Ranking minibinder variants against a Fis family transcriptional regulator

The target was a Fis family transcriptional regulator from Gammaproteobacteria.

Target sequence: MRKTDRKLENAIRLALTEACETAREHYPGFEWLTHFADYDNFPGSLSVVCIYDTNANLANTDRDGVRALIRETLSSIDIKIKHAQRQVSFDTEENCQNHNGGRWQQRFNGPH

Starting minibinder sequence: SGNAFVITKGMTPETQDIIVEAFYEWLDENGELLEEPTAERDAYDFVSEALEENGAEISEEDLENIIFVMVAQSR

Co-folded model of the target and the binder:
């Protein structure tokens, strides 16, 4: 999407920031999240990555509960994601540290 | 996939708002410079000054990543 999608990006950012605050209160190990979007192919391209501190805490979390929270949050601003199973994904600070030296820009833009 | 906006690792909602509002102010005033090779540096300096004026903290790496994404999304 071009530079005129500011309003949509702001709505997503604010909604997901609130969801992140809620998730940190209810899911042990939840730290932060980020989103990726191509506004030329929206909302199908919208991807939310939920970041946990450790692999152990991620392994013990209710992934379907987190996906439901993200889906409900986006729905509250009229964004309907069809494939929450693949549009909401998970990663950890532990993995980023072990594989990318803690550098998230590298991990998100990394080789295939 | 396009460039992403990173919802801020370790950042308060107040700091996030300062960054986004300062960036959009820079863009509104300097949008014709967006295609220049110095755009990321110029936007970074503008937003960094706004953060300092408001007593908000963020690592240089995190701010660089955010500004890079926001400039790319604005092109």
């Amino acid at each position: 999407m071009r530079k005129t999608d500011r309003k949509l990006e702001n709505a997503i950012r604010l909604a997901l920031t609130e969801a992140c605050e809620t998730a940190r209160e209810h899911y042990p190990g939840f730290e932060w999240l980020t989103h990726f979007a191509d506004y030329d192919n929206f909302p199908g391209s919208l991807s939310v990555v939920c970041i946990y501190d450790t692999n152990a805490n991620l392994a013990n979390t209710d992934r379907d509960g987190v996906r439901a929270l993200i889906r409900e949050t986006l729905s509250s601003i009229d964004i309907k994601i069809k494939h929450a199973q693949r549009q909401v994904s998970f990663d950890t600070e532990e993995n980023c540290q072990n594989h990318n030296g803690g550098r998230w820009q590298q991990r998100f833009n990394g080789p295939h | 996939s396009g460039n992403a906006f990173v919802i801020t690792k370790g950042m308060t909602p107040e700091t996030q708002d300062i960054i986004v509002e300062a960036f959009y102010e820079w863009l509104d005033e300097n949008g014709e410079l967006l295609e220049e090779p110095t755009a990321e540096r110029d936007a970074y300096d503008f937003v960094s000054e706004a953060l300092e004026e408001n007593g908000a903290e963020i690592s240089e790496e995190d701010l660089e990543n955010i500004i890079f994404v926001m400039v790319a999304q604005s092109r």

Every structure and every change in binding described here was predicted by computation, and none was measured.

1. We begin with Y24W, in the binder's first helix, where the tyrosine rested against target R6. Predicted binding strength for the Y24W variant was higher than for the starting design, so it became the current lead. The tryptophan kept R6 and also reached target M1, E9 and N10, so its larger ring probably helped by covering more surface. Elsewhere, binder N3 gained a hydrogen bond to target E9, while binder K9 lost a salt bridge to target E93.

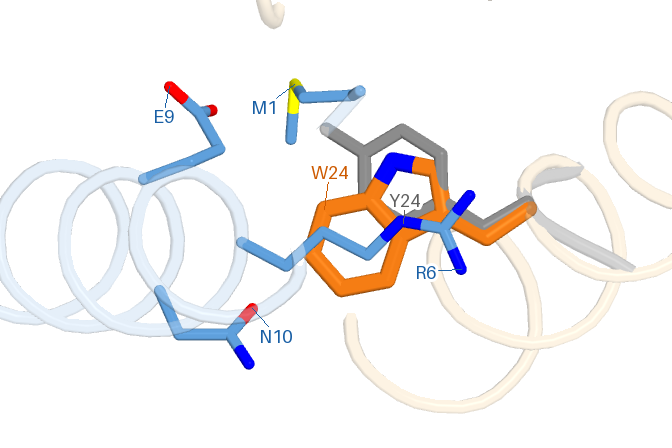
Y24W, with the old binder laid onto the new pose, showing the old side chain in gray, the new one in orange and target M1, R6, E9 and N10 in blue. Here and below, any dashes link polar atoms that lie close in one sampled model; the description keeps to bonds found in a majority of the models.

2. V6L took us to the binder's first strand, where the valine lay against target W32 and T34. Carrying V6L, the modelled complex appeared about as stable as the current lead, and valine stayed. Leucine gave up that packing and made a backbone hydrogen bond to T34, while binder F5 lost one to target H35. The contacts alone did not explain the even result.

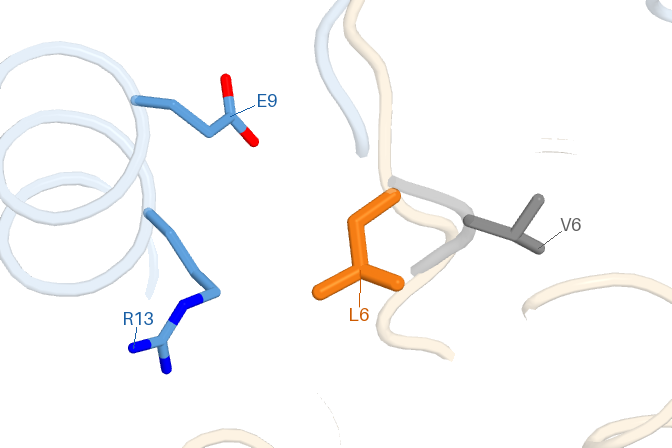
V6L, with the old binder laid onto the new pose and target E9 and R13 drawn.

3. V6M replaced the same valine, which still sat on target W32 and T34. What happened to predicted binding was that it went up sharply, and this variant became the current lead. Methionine held both contacts and extended to target F108, and binder V69 met target F36. A flexible, unbranched side chain could plausibly settle among the target's aromatic rings in a way that branched leucine could not.

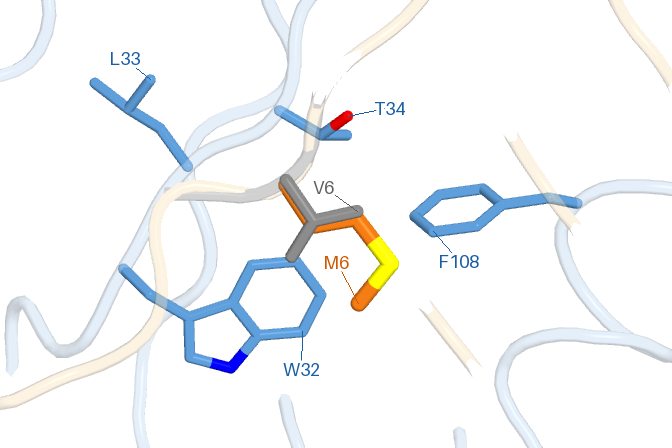
V6M beside target W32, L33, T34 and F108.

4. N3F changed a strand asparagine that touched target M1 and E9, hydrogen-bonded to E9 and paired its backbone with target A37. Predicted affinity for the N3F variant went up a great deal, and the mutation was carried forward. Phenylalanine gave up the bond to E9 but kept the other contacts, and binder S1 gained backbone hydrogen bonds to target Y39 and D40. The broad ring may have seated this end of the strand more firmly.

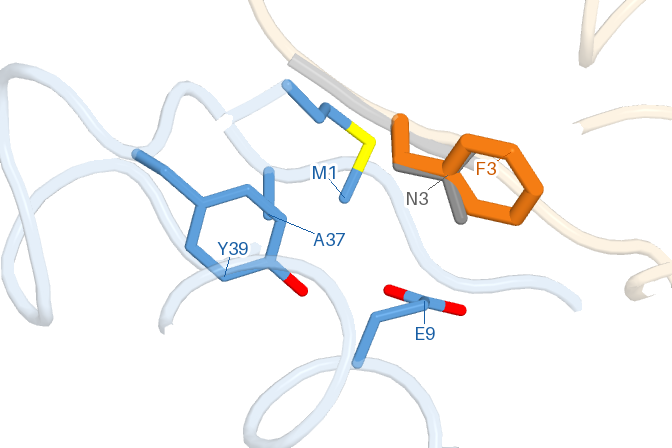
N3F with target M1, E9, A37 and Y39.

5. D28G removed an aspartate in the first helix that formed a salt bridge with target R6. Computed binding strength for this variant was lower than for the current lead, so the aspartate stayed. Glycine made no lasting contact with the target, and binder S1 lost its bonds to target Y39 and D40. The missing charge pair was the likely cost, although glycine also tends to loosen helices.

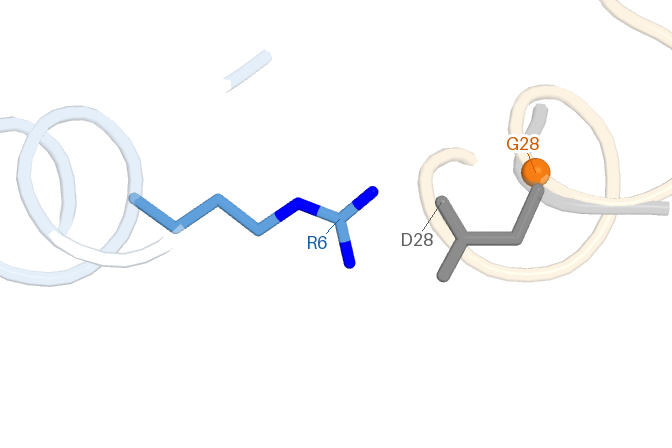
D28G and target R6.

6. P13I replaced a proline early in the same helix that only grazed target R13 and L14. With P13I, the predicted complex appeared about as stable as the current lead, and the mutation was set aside. Isoleucine settled against target L14 and T17, but hydrogen bonds from binder N65 to target Q105 and from binder Q73 to target A37 disappeared. The gains and losses may have cancelled.

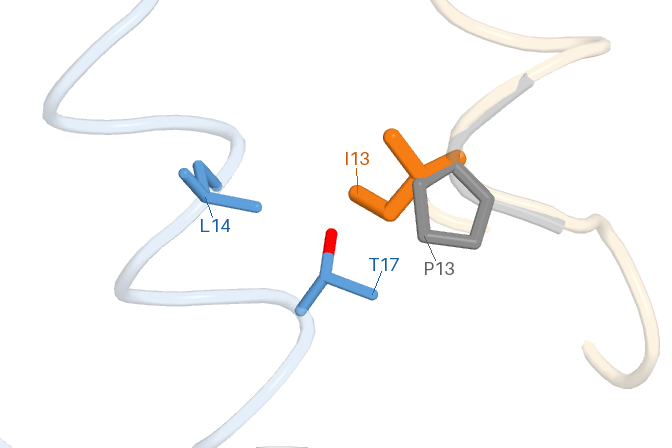
P13I next to target L14 and T17.

7. M6Y exchanged the strand methionine, which in the current lead lay on target W32 and T34. What happened to modelled binding was that it fell steeply, and methionine was kept. Tyrosine touched target W32 and F108 but left T34, and backbone bonds from binder S1 and F5 to target Y39 and H35 were lost. The rigid ring probably disturbed the pairing between the binder and target strands.

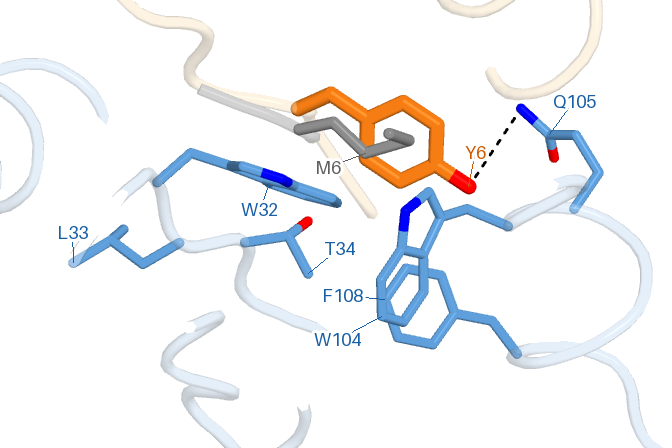
M6Y among target W32, L33, T34, W104, Q105 and F108.

8. The next step, F3I, altered the phenylalanine that leaned on target M1 and E9 and paired with the backbone of target A37. Predicted affinity went down by a wide margin, and the current lead stood. Isoleucine kept the same partners, and only the bond from binder Q73 to A37 went missing, so the contacts hardly explained so large a drop. Perhaps a smaller, branched side chain covered this patch less well than a flat ring.

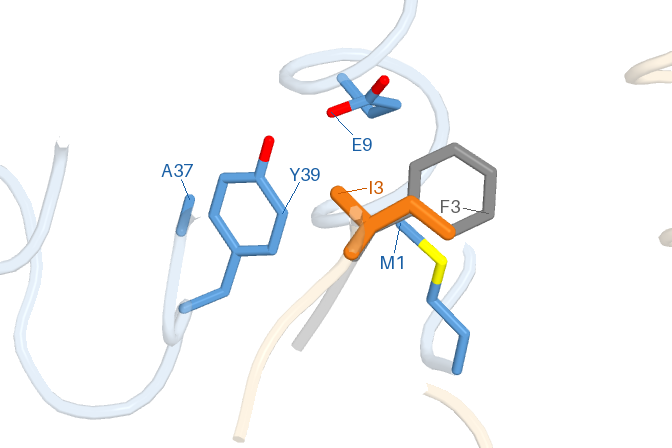
F3I with target M1, E9, A37 and Y39.

9. Q16Y changed a glutamine in the first helix that hydrogen-bonded to target R13 and T17 and also lay against R13. Predicted binding strength for the Q16Y variant was far lower than for the current lead, and glutamine was retained. The binder could no longer be placed reliably on the target, leaving no new contacts to read. Tyrosine was presumably too bulky to reproduce the amide's hydrogen bonds.

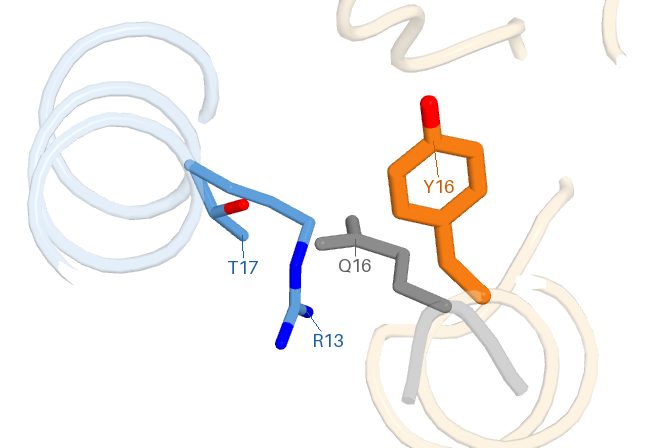
Q16Y near target R13 and T17.

10. D28Q put a neutral amide in place of the aspartate paired with target R6. Carrying D28Q, the computed complex appeared less stable than the current lead, so the mutation was dropped. Glutamine merely brushed R6, and binder K9 lost a salt bridge to target E31. Since glutamine suits a helix well, this step and the glycine variant together suggested that the negative charge was what mattered.

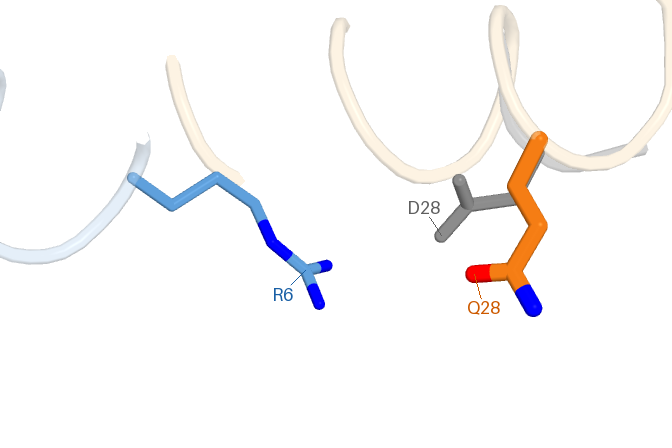
D28Q and target R6.

11. F5I replaced a strand phenylalanine that pressed on target R13 and made backbone hydrogen bonds with target T34 and H35. Binding with F5I was predicted to go down heavily, and phenylalanine stayed. Isoleucine kept R13 and T34 but lost the bond to H35, while binder S1 let go of target Y39 and D40. The ring seemed to help hold the whole strand in position.

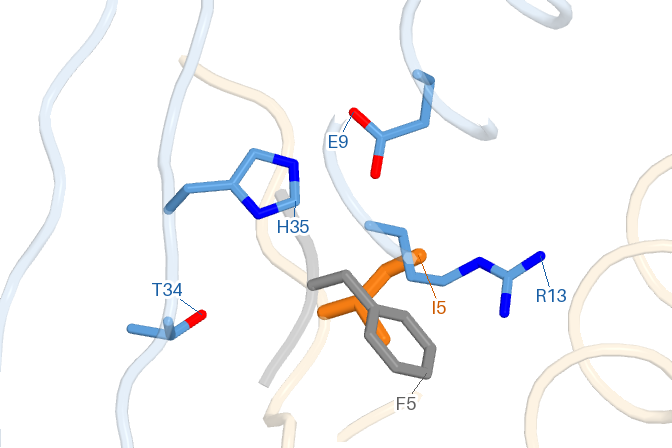
F5I alongside target E9, R13, T34 and H35.

12. Q16E swapped the glutamine bonded to target R13 and T17 for an acid of nearly the same shape. Predicted affinity for the Q16E variant went down sharply, leaving the current lead in place. No trustworthy arrangement of the complex emerged. A negative charge might look attractive beside an arginine, but glutamate's side chain cannot donate a hydrogen bond as glutamine's does, and this site may have required a donor.

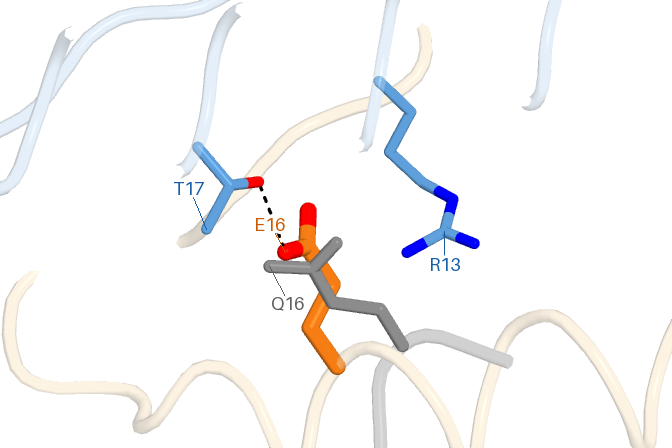
Q16E near target R13 and T17.

13. Q16K put a positive charge in place of that glutamine, again facing target R13 and T17. Modelled binding strength was far lower than for the current lead, and glutamine remained. Once more the binder's placement was too uncertain to interpret. Lysine cannot accept a hydrogen bond and may have repelled R13, so the replacements together pointed to a need for a neutral group that both donates and accepts.

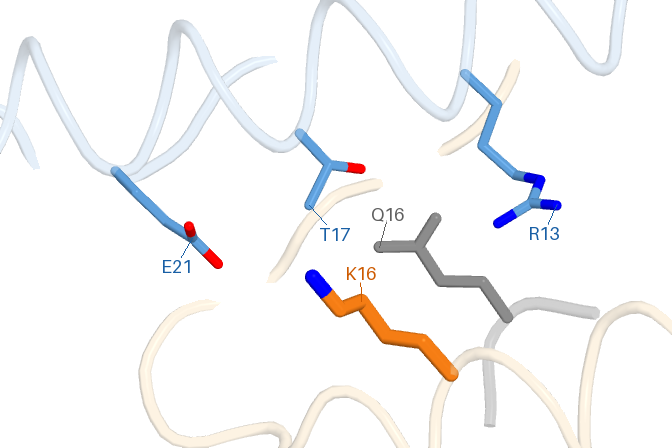
Q16K with target R13, T17 and E21.

14. T8R took us to the loop after the binder's first strand, where threonine made only glancing contact with target R24 and W32. Carrying T8R, the predicted complex appeared more stable than the current lead, and this variant took its place. Arginine lay against W32, and binder V69 regained target F36, although binder N65 lost its bond to target Q105. Arginine's long hydrocarbon stem probably gave the tryptophan more to rest on.

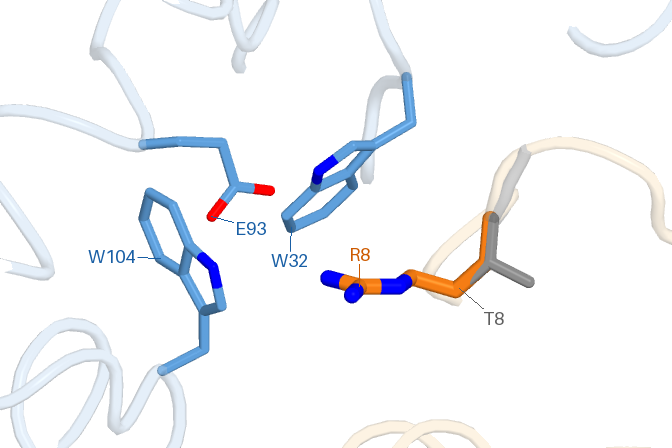
T8R beside target W32, E93 and W104.

15. G2F added a ring at the start of the strand, where glycine skimmed target M1, A37, D38 and Y39. What happened to computed binding was that it went down, so glycine was kept. Phenylalanine met D38, and several contacts formed elsewhere, including a salt bridge from binder R8 to target E93. However, binder V69 lost target F36 and binder Q73 lost its bond to target A37, which may have outweighed the gains.

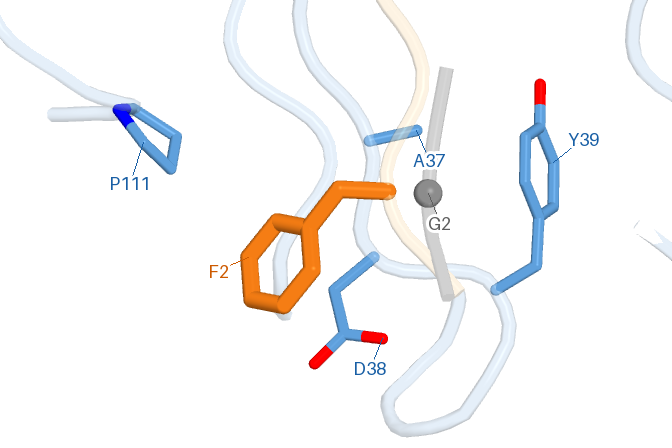
G2F with target A37, D38, Y39 and P111.

16. R8M replaced the loop arginine resting on target W32 with a long, uncharged side chain. Predicted affinity stayed about the same, and the current lead kept its arginine. Methionine also lay on W32, while binder M6 reached target W104 and binder N65 recovered its bond to target Q105. This suggested that the positive charge was dispensable.

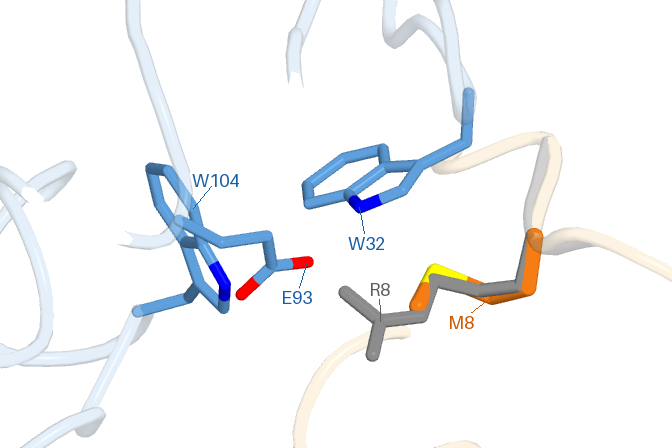
R8M beside target W32, E93 and W104.

17. R8L put a shorter, branched side chain where that arginine met target W32. Expected binding strength for the R8L variant was roughly level with the current lead, so arginine again stayed. Leucine preserved the W32 contact, with a mix of gains and losses elsewhere. Arginine, methionine and leucine all engaged a ring that threonine had scarcely reached, which was probably why they fared alike.

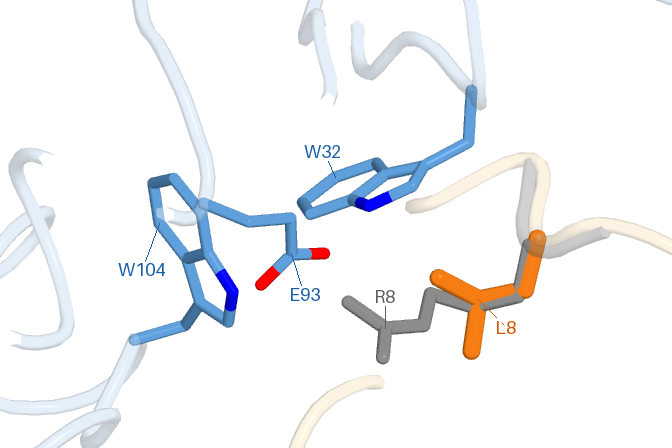
R8L beside target W32, E93 and W104.

18. M6F changed the strand methionine, now in contact with target W32, T34 and F108. Carrying M6F, the modelled complex appeared far less stable than the current lead, and methionine was retained. Phenylalanine kept those partners and added target W104, but binder K9 lost its salt bridge to target E31, and binder V69 and Q73 lost their respective contacts with target F36 and A37. As with tyrosine, making room for a stiff ring seemed to strain other parts of the interface.

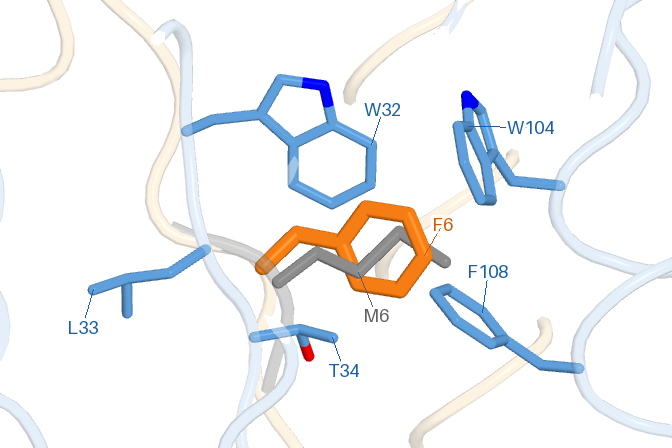
M6F among target W32, L33, T34, W104 and F108.

The best design overall was the one from step 14, which combined N3F, V6M, T8R and Y24W. It was predicted to bind far better than the starting design, and its interface was modelled with confidence.

Final sequence: SGFAFMIRKGMTPETQDIIVEAFWEWLDENGELLEEPTAERDAYDFVSEALEENGAEISEEDLENIIFVMVAQSR

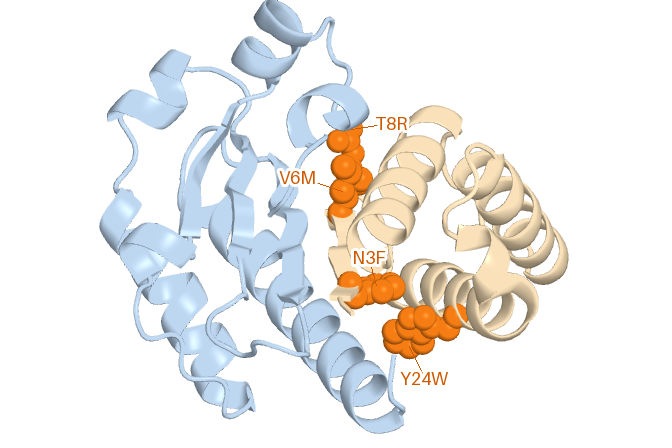
The whole final complex, with the target in pale blue, the binder in pale orange and the side chains that differ from the start as orange spheres.

So what did this target want from a binder? The predictions favored a strand whose backbone bonded along target L33, T34, H35 and A37. On that strand they preferred phenylalanine at binder position 3, against target M1 and E9, and at position 5, against target R13. Position 6 did best with flexible methionine, reaching target W32, T34 and F108. Position 8 needed a side chain able to lie on W32, with or without a charge.

On the binder's first helix, the predictions favored glutamine at position 16 for hydrogen bonds to target R13 and T17, tryptophan at 24 spread across target M1, R6, E9 and N10, and aspartate at 28 to pair with R6. They argued against aromatic rings at position 6, phenylalanine at 2, isoleucine at 3 or 5, and loss of the charge at 28. Every replacement tried for binder Q16, whether aromatic, acidic or basic, was predicted to weaken binding severely.